# Swapping residues in an antibody Fv against a DUF2384 domain-containing protein

The target was a DUF2384 domain-containing protein from Alphaproteobacteria.

Target sequence: MEQKEIERSFARLFSSEDGKKVLAWLQVMTFQRVQGAGTPEDQLRYMEGQRAMVATILRLIDRGRKG

Starting Fv, with heavy (H:) and light (L:) chains each numbered sequentially: VH: EVQLVESGGGLVQPGGSLRLSCAASGFTLDFYLMNWVRQAPGKGLEWVGEILIAGDRSTTHYAESVKGRFTISRDDSKNSLYLQMNSLKTEDTAVYYCARSYLFSTLRWLWGDDDDPWGQGTTVTVSS VL: DIVMTQTPLSLSVTPGQPASISCKSSQSLVNQLGEILLNWVLQKPGQSPQRLIYEVSNRASGVPDRFSGSGSGTDFTLKISRVEAEDVGVYYCMQTLQGLTFGQGTKLEIK

This is the structural model for those sequences.
């Protein structure tokens, strides 16, 4: 399956009402603000990993819309 | 047309409480990052707090100057946000705005518009 | 906390002349998608703030092309190529990565 076809699939899925709800839920679940310098480094890496997955989804959606 | 309208401002004594409202039209509050921002007389803009909404779930964050005294909530039946202000101080005197923002610009087109609206503001005066 | 530092704090400009406003952030404004969440808002006299520029350089709908934004790293600039009377107001740089924090504001006046 071509990369562009995958990207279009993400754009179609997440433009649906259910897709928007899922993405919104994922955003709320990963919406965290660092609250001071004392956060352990392994917890910071975990939080960054969660946000990176949401960012990857958003990147695929954006590419699929464009093309 | 997307709009935000604040209300509920007024005169209150130090130590008092007040609840502000922000009514949204042209969009539903679901999926959006919403903010309260204030401006003391003759001063610049100061962030108060935020709420990110996804269906029945939400998460909030507050500026240190108001944490523990102010609470942001919502009423989906009125498509409105609230700012509950307790233990008010004279330094809380300001015009209070609500505003929509995004953590990712991609969300602007996905959620249906490319607007970052501000309301017209409601005035809170805290004095004896 | 992200601190936004804006200079100058006031400008008095002859109509038709250029204006430039600088904004520095205390830390990176880049999100997980590589987007730089630096914005400019204008508050005209007696009005609420309104969006002018988003993501460093993108003009909001209805904003004339005499307004331009630029920057990289933590240093950002708003330029007005030819100031007009309707441009009077207070300009704020604003980050949206962690809450909304604002520069001190730059008051633009006409000479």
């Amino acid at each position: 399956m071509e990369q562009k076809e995958i990207e279009r699939s993400f754009a179609r899925l997440f433009s649906s009402e259910d897709g928007k709800k899922v993405l919104a839920w994922l955003q709320v679940m990963t919406f965290q603000r660092v609250q001071g310098a004392g956060t352990p480094e392994d917890q910071l890496r975990y939080m960054e990993g969660q946000r990176a997955m949401v960012a990857t989804i958003l990147r695929l959606i954006d590419r699929g819309r464009k093309g | 047309e997307v709009q935000l309208v604040e209300s509920g401002g007024g005169l209150v004594q130090p130590g008092g409480s007040l609840r502000l409202s922000c009514a949204a039209s042209g969009f539903t509050l679901d999926f959006y990052l919403m903010n309260w921002v204030r401006q003391a007389p003759g001063k610049g803009l100061e962030w108060v707090g935020e709420i990110l909404i996804a269906g029945d779930r939400s998460t909030t964050h507050y500026a240190e100057s108001v944490k523990g005294r102010f609470t942001i909530s919502r009423d989906d039946s009125k498509n409105s946000l609230y700012l509950q202000m307790n233990s008010l101080k004279t330094e809380d005197t300001a015009v209070y705005y609500c505003a929509r923002s995004y953590l990712f610009s991609t969300l602007r087109w996905l959620w249906g518009d490319d607007d970052d609206p501000w309301g017209q503001g409601t005035t809170v005066t805290v004095s004896s | 906390d992200i601190v936004m530092t804006q200079t100058p704090l006031s400008l008095s400009v002859t109509p038709g002349q250029p204006a430039s406003i600088s904004c520095k952030s205390s830390q990176s404004l880049v999100n997980q998608l590589g987007e730089i969440l630096l914005n400019w808002v204008l508050q005209k006299p007696g009005q609420s703030p309104q969006r002018l520029i988003y993501e460093v350089s993108n003009r909001a709908s209805g904003v004339p092309d005499r307004f331009s934004g630029s920057g990289s790293g933590t240093d950002f600039t708003l330029k007005i190529s030819r100031v007009e009377a309707e441009d009077v107001g207070v300009y704020y740089c604003m980050q949206t990565l962690q809450g909304l924090t604002f520069g001190q504001g730059t008051k633009l006046e006409i000479k």

Every structure and every effect on binding below was a computed prediction rather than a measurement.

## Round 1: H:A54L + L:Q32Y

Predicted binding after H:A54L + L:Q32Y was worse than that of the starting design, which remained the incumbent. H:Ala54 in CDR-H2 had nestled against target Ala24, Trp25 and Val28, while L:Gln32 in CDR-L1 made a backbone hydrogen bond with target Arg59. The variant could not be placed reliably. Both swaps added bulk, so crowding at either site was a possible cause.

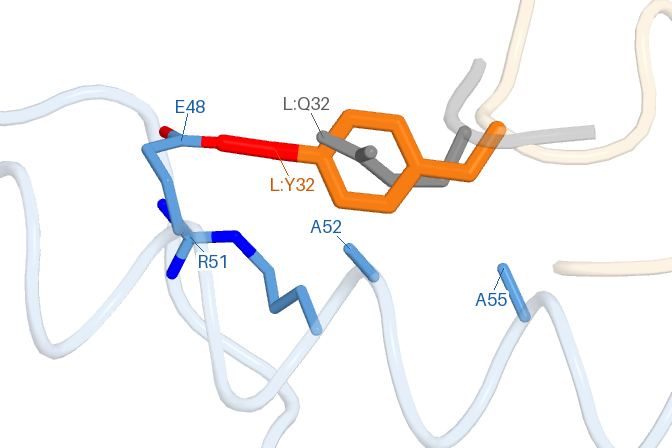
L:Q32Y with target Glu48, Arg51, Ala52 and Ala55, showing the old side chain in gray, the new one in orange and the target's residues in blue. Here and below, any dashes link polar atoms that lie close in one sampled model; a bond that most other predictions lack is treated as absent in the text.

## Round 2: H:F31Y + H:D56N

The H:F31Y + H:D56N variant was predicted to bind more tightly and became the incumbent. In CDR-H1, H:Tyr31 kept phenylalanine's contacts with target Lys21 and Ala24. In CDR-H2, H:Asn56 grazed target Trp25, whereas the aspartate had lacked a steady partner. H:Leu107 also gained contact with target Leu23. Adding a hydroxyl or removing a negative charge might have helped, but this round could not separate them.

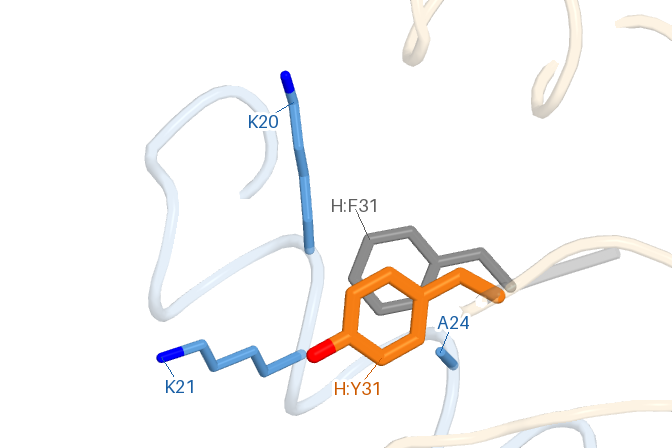
H:F31Y beside target Lys20, Lys21 and Ala24.

## Round 3: H:Y31W + H:T59I

With H:Y31W + H:T59I, computed affinity was about level with the incumbent's, and neither swap was kept. H:Trp31 still lay against target Lys21 and Ala24. In CDR-H2, H:Thr59 had touched only target Phe31, and isoleucine reached Val28 and Gln32 as well. Elsewhere, H:Leu107 lost target Leu58. Broader packing in one place thus brought no net gain.

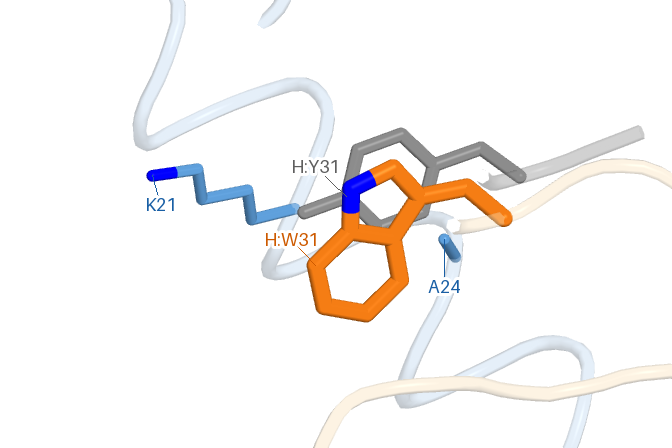
H:Y31W beside target Lys21 and Ala24.

## Round 4: H:Y31F

Modelled binding after H:Y31F was worse than the incumbent's, so tyrosine stayed. This reversal isolated one swap from round 2 and showed that the hydroxyl mattered when H:Asn56 was present. Both rings touched target Lys21 and Ala24, so the contacts did not explain the difference. A partly polar ring may have better suited the charged surroundings.

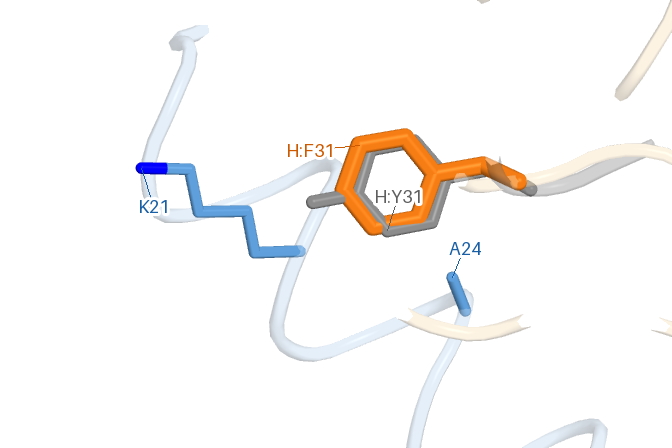
H:Y31F with target Lys21 and Ala24.

## Round 5: H:L110F

The complex with the H:L110F variant was predicted to be less tight than the incumbent's, and leucine was retained. H:Leu110 in CDR-H3 had rested on target Ser15, and phenylalanine added Phe14, Leu23 and Ile61. However, H:Thr106 lost target Leu58 and Ile61, and H:Leu107 lost target Leu23. The larger ring apparently won its contacts by displacing its neighbours in the loop.

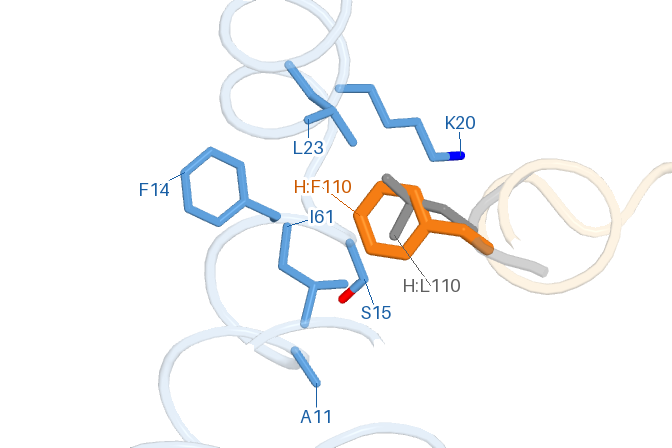
H:L110F among target Phe14, Ser15, Leu23 and Ile61.

## Round 6: H:A54F + L:L33D

Next came H:A54F + L:L33D, which lowered predicted affinity far below the incumbent's and was discarded. No dependable bound arrangement emerged. H:Ala54 had sat against target Ala24, Trp25 and Val28, where a ring might not fit. L:Leu33 in CDR-L1 had covered target Ala55, Leu58 and Arg59, and aspartate would bring charge to a partly nonpolar patch. Either change could have been responsible.

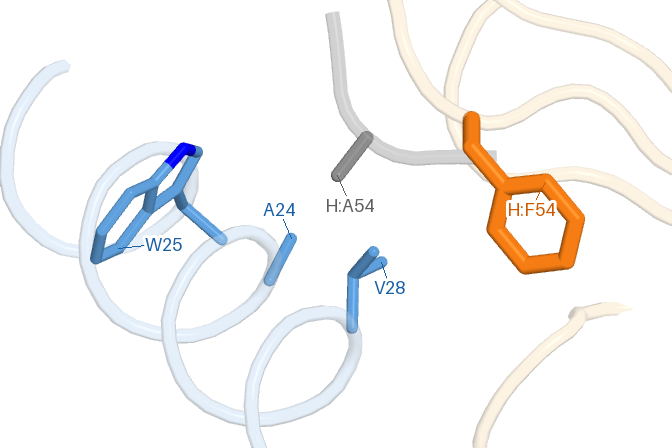
H:A54F beside target Ala24, Trp25 and Val28.

## Round 7: H:T106W + H:W109I

Binding after H:T106W + H:W109I was computed to be far worse, leaving the incumbent in place. In CDR-H3, H:Thr106 had touched target Leu58 and Ile61, and H:Trp109 had leaned on target Arg65. The variant's position was too uncertain to assign contacts. Tryptophan may have overfilled the threonine's space, or isoleucine may have been a poor partner for the arginine.

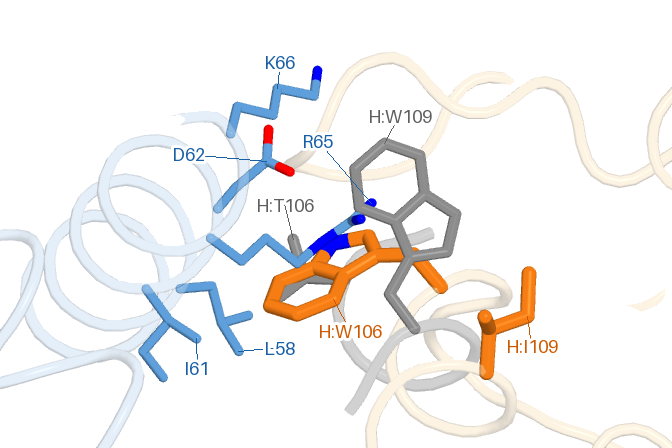
H:T106W + H:W109I with target Leu58, Ile61, Asp62 and Arg65.

## Round 8: H:L103D

The H:L103D variant was expected to bind far less tightly than the incumbent and was dropped. H:Leu103 in CDR-H3 had pressed against target Phe31, and with aspartate there the Fv found no convincing placement. A carboxylate is costly to remove from water, and a phenyl ring offers little compensation, so this single swap suggested an important hydrophobic contact.

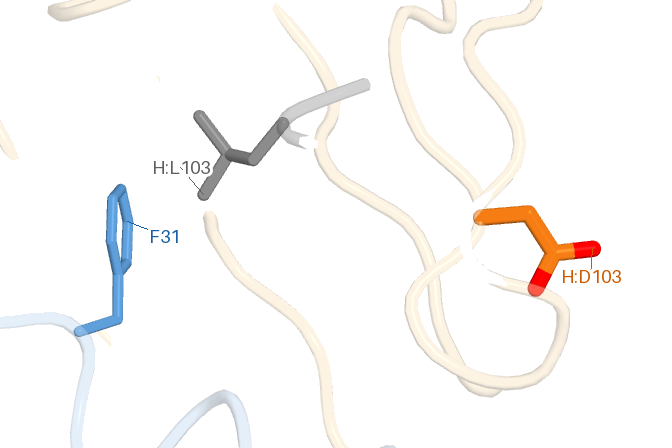
H:L103D near target Phe31, with the variant laid onto the earlier design's pose.

## Round 9: H:F104L + L:L33F

Relative to the incumbent, H:F104L + L:L33F sharply lowered modelled affinity, and neither swap survived. H:Phe104 in CDR-H3 and L:Leu33 had both met target Leu58, with the latter also touching target Ala55 and Arg59. The new complex could not be modelled with confidence. Both positions stayed hydrophobic, which suggested that shape mattered at one or both.

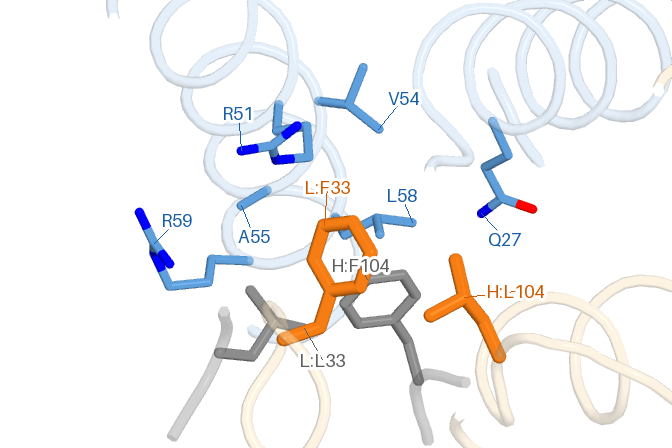
H:F104L + L:L33F with target Gln27, Ala55, Leu58 and Arg59.

## Round 10: H:Y31W

Predicted binding after H:Y31W alone was on par with that of the incumbent, which was retained. Like tyrosine, tryptophan contacted target Lys21 and Ala24. Both are larger than phenylalanine and can donate a hydrogen bond, and either property could explain why they fared better. The result also implied that H:T59I had contributed little in round 3.

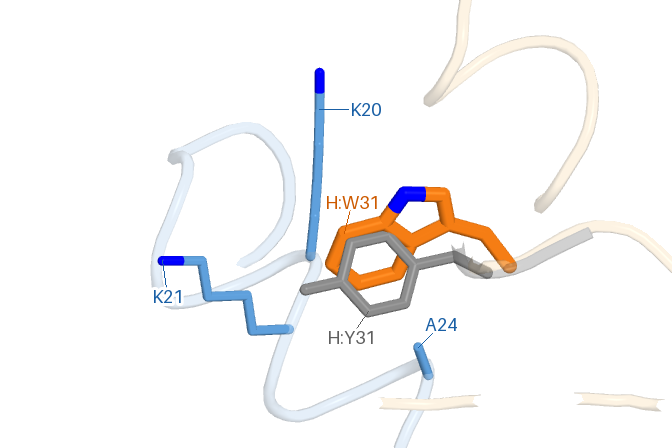
H:Y31W alongside target Lys20, Lys21 and Ala24.

## Round 11: H:R57K + L:L33F

The H:R57K + L:L33F complex was computed to be far weaker than the incumbent's, and the pair was rejected. H:Arg57 in CDR-H2 had lain against target Trp25, and L:Leu33 against target Ala55, Leu58 and Arg59. No trustworthy geometry was obtained for the variant. Suspicion fell on L:L33F, shared with round 9, although losing arginine's flat guanidinium group near an aromatic ring could also have hurt.

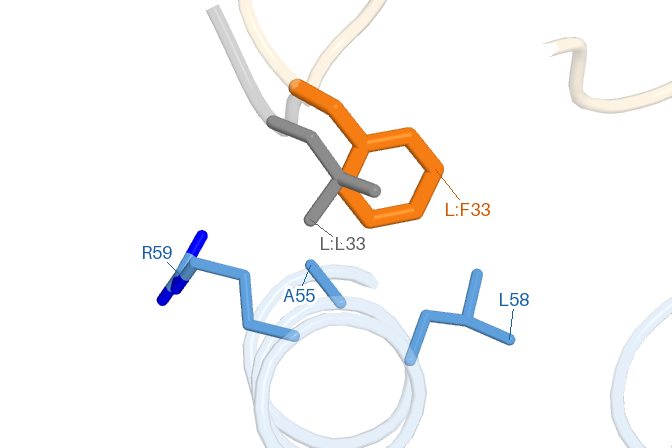
L:L33F beside target Ala55, Leu58 and Arg59.

## Round 12: H:W109Y

Next came H:W109Y, which raised predicted affinity and gave a new incumbent. Tyrosine rested on target Arg65, as tryptophan had. The contact changes lay elsewhere: H:Tyr31 gained a hydrogen bond to target Glu17 and contact with Lys20 while leaving Ala24. H:Thr59 reached target Val28, and H:Thr106 lost target Ile61. The smaller ring may have let the whole Fv settle differently.

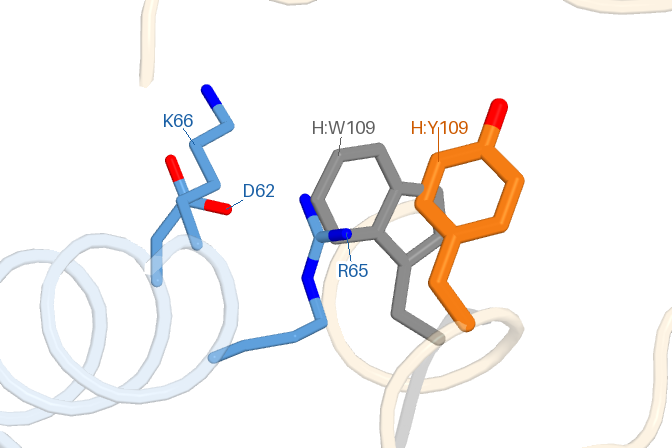
H:W109Y with target Asp62, Arg65 and Lys66.

## Round 13: H:N56R + H:L107Y

Modelled binding after H:N56R + H:L107Y was worse, and the incumbent stood. H:Arg56 lacked even asparagine's faint contact with target Trp25. In CDR-H3, H:Tyr107 kept leucine's contacts with target Leu23 and Leu58 and added a hydrogen bond to Gln27. Among other shifts, H:Leu110 gained a backbone hydrogen bond with target Lys20, but H:Tyr31 lost its bond to target Glu17 and H:Thr106 its packing against target Asp62. The losses may have outweighed the new bonds, though neither swap could be singled out.

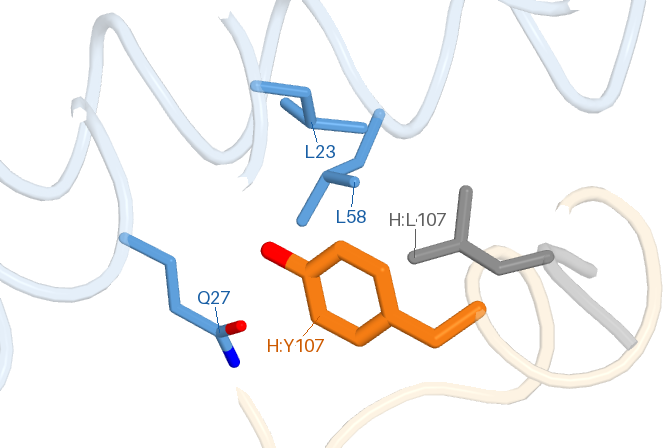
H:L107Y among target Leu23, Gln27 and Leu58.

## Round 14: H:T106A

The H:T106A variant was predicted to bind less tightly than the incumbent, so threonine stayed. H:Thr106 had formed hydrogen bonds with target Asp62 and Arg65. Alanine still touched Asp62 but made neither bond, and H:Leu107 slipped off target Leu58. A small hydroxyl group, able both to donate and to accept, seemed well suited to these oppositely charged residues.

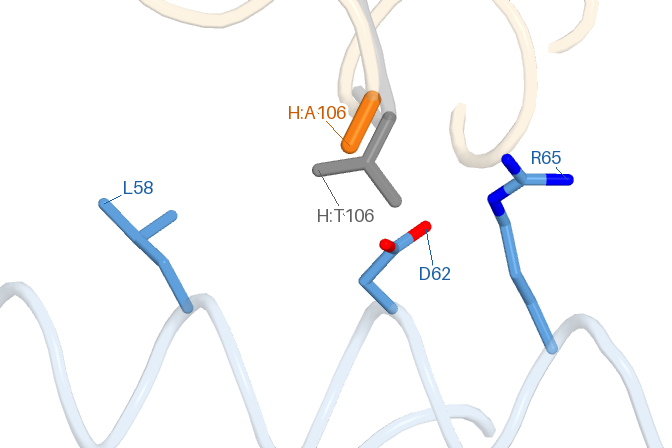
H:T106A beside target Leu58, Asp62 and Arg65.

## Round 15: H:L52F + H:Y109Q

With H:L52F + H:Y109Q, computed affinity rose above the incumbent's, and both swaps were carried forward. In CDR-H2, H:Phe52 retained leucine's contacts with target Gln27 and Val28 and extended to Ala24. H:Gln109 stayed against target Arg65 and added a hydrogen bond that tyrosine had not made. H:Arg57 gained target Met29, while H:Thr59 lost target Val28. Wider coverage of the helix, the new bond, or both could have produced the gain.

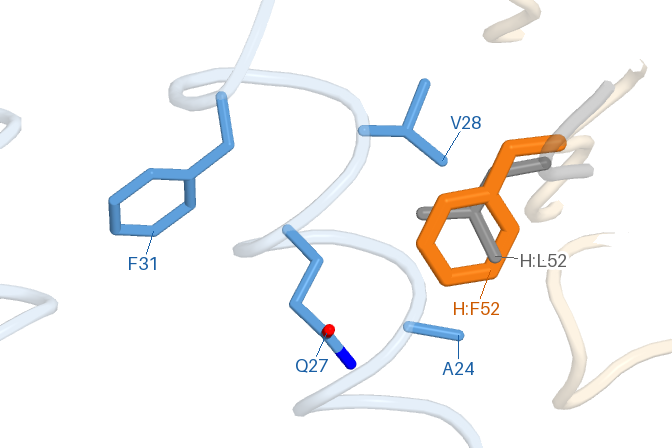
H:L52F with target Ala24, Gln27, Val28 and Phe31.

## Round 16: H:N56E + H:L107Q

Expected binding after H:N56E + H:L107Q was far worse than that of the incumbent, which stayed. H:Asn56 had brushed target Trp25, and H:Leu107 had bridged target Leu23 and Leu58. The variant had no reliable binding mode. Polar glutamine may have been unwelcome between two leucines, but glutamate also restored the negative charge removed in round 2, so the cause remained open.

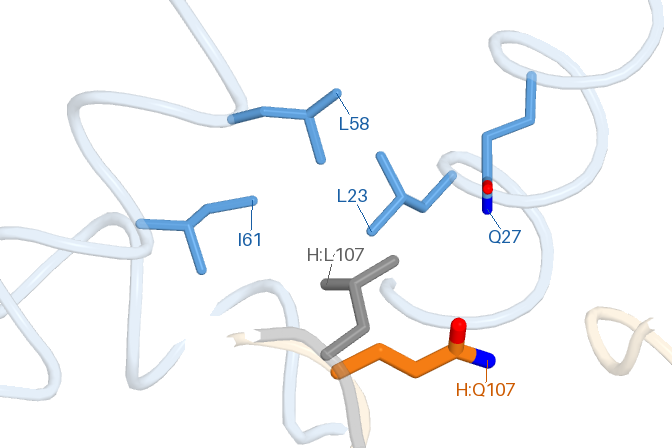
H:L107Q near target Leu23, Gln27, Leu58 and Ile61, with the variant laid onto the earlier design's pose.

## Round 17: L:Q98E + L:G99E

The L:Q98E + L:G99E variant was predicted to bind far less tightly than the incumbent and was set aside. Both CDR-L3 positions had only skimmed target Arg33. Now L:Glu98 made a backbone hydrogen bond with it and L:Glu99 lay against it, but neither formed a salt bridge. Meanwhile, H:Tyr31 regained target Ala24 but lost Glu17 entirely, and H:Arg57 lost target Met29. Poorly compensated charges and these distant losses may have contributed, though the contacts did not clearly explain so large a drop.

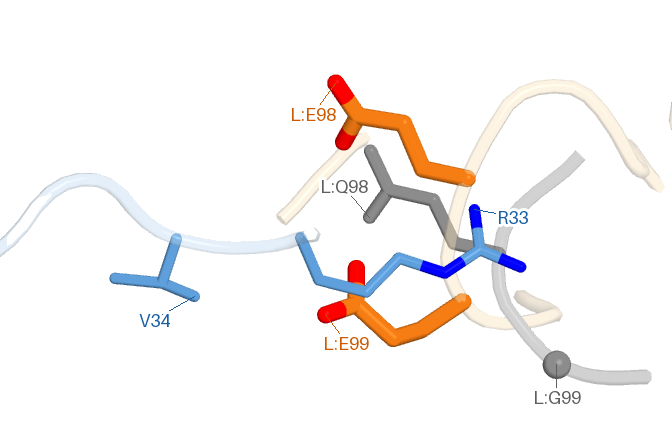
L:Q98E + L:G99E beside target Arg33 and Val34.

## The final design

The best design was the one from round 15, carrying H:F31Y + H:L52F + H:D56N + H:W109Q relative to the start. Its predicted binding was far better than the starting design's, with moderate confidence in the modelled interface.

Final sequence: VH: EVQLVESGGGLVQPGGSLRLSCAASGFTLDYYLMNWVRQAPGKGLEWVGEIFIAGNRSTTHYAESVKGRFTISRDDSKNSLYLQMNSLKTEDTAVYYCARSYLFSTLRQLWGDDDDPWGQGTTVTVSS VL: DIVMTQTPLSLSVTPGQPASISCKSSQSLVNQLGEILLNWVLQKPGQSPQRLIYEVSNRASGVPDRFSGSGSGTDFTLKISRVEAEDVGVYYCMQTLQGLTFGQGTKLEIK

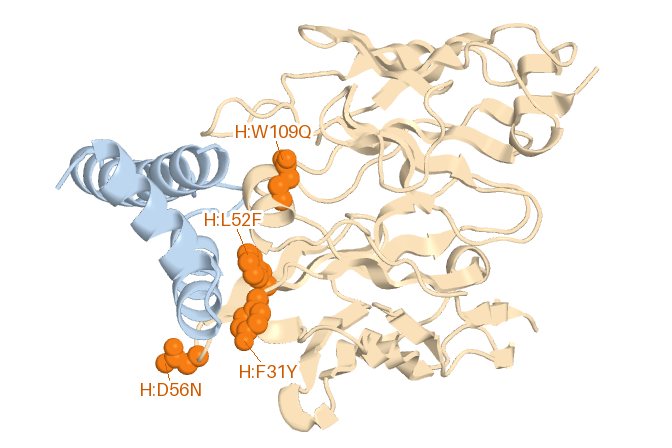
The whole final complex, with the target in pale blue, the binder in pale orange and the side chains that differ from the start as orange spheres.

## What this target wanted from a binder

The predictions favored an interface carried mainly by the heavy chain, with a closely fitted hydrophobic centre. H:Leu103 met target Phe31, while H:Phe104, H:Leu107 and L:Leu33 converged on target Leu58. H:Phe52, the small H:Ala54 and H:Arg57 covered the target helix from Ala24 to Met29. Of these, only H:Leu103 was tested by a lone swap.

Around that centre, the predictions favored neutral side chains capable of hydrogen bonding: tyrosine or tryptophan at H:31 near target Lys21, and threonine at H:106 beside target Asp62 and Arg65. At H:109, facing target Arg65, tyrosine beat tryptophan, and glutamine did well in company with H:Phe52.

They disfavored aspartate at H:103, phenylalanine at H:31 or H:110, alanine at H:106, and paired glutamates at L:98 and L:99. Enlarging H:Ala54, charging H:Asn56, and replacing H:Leu107 or L:Leu33 also looked risky, although that evidence came only from paired swaps. Extra local contacts repeatedly failed to improve predicted binding when others were lost, so each swap had to be judged across the whole interface.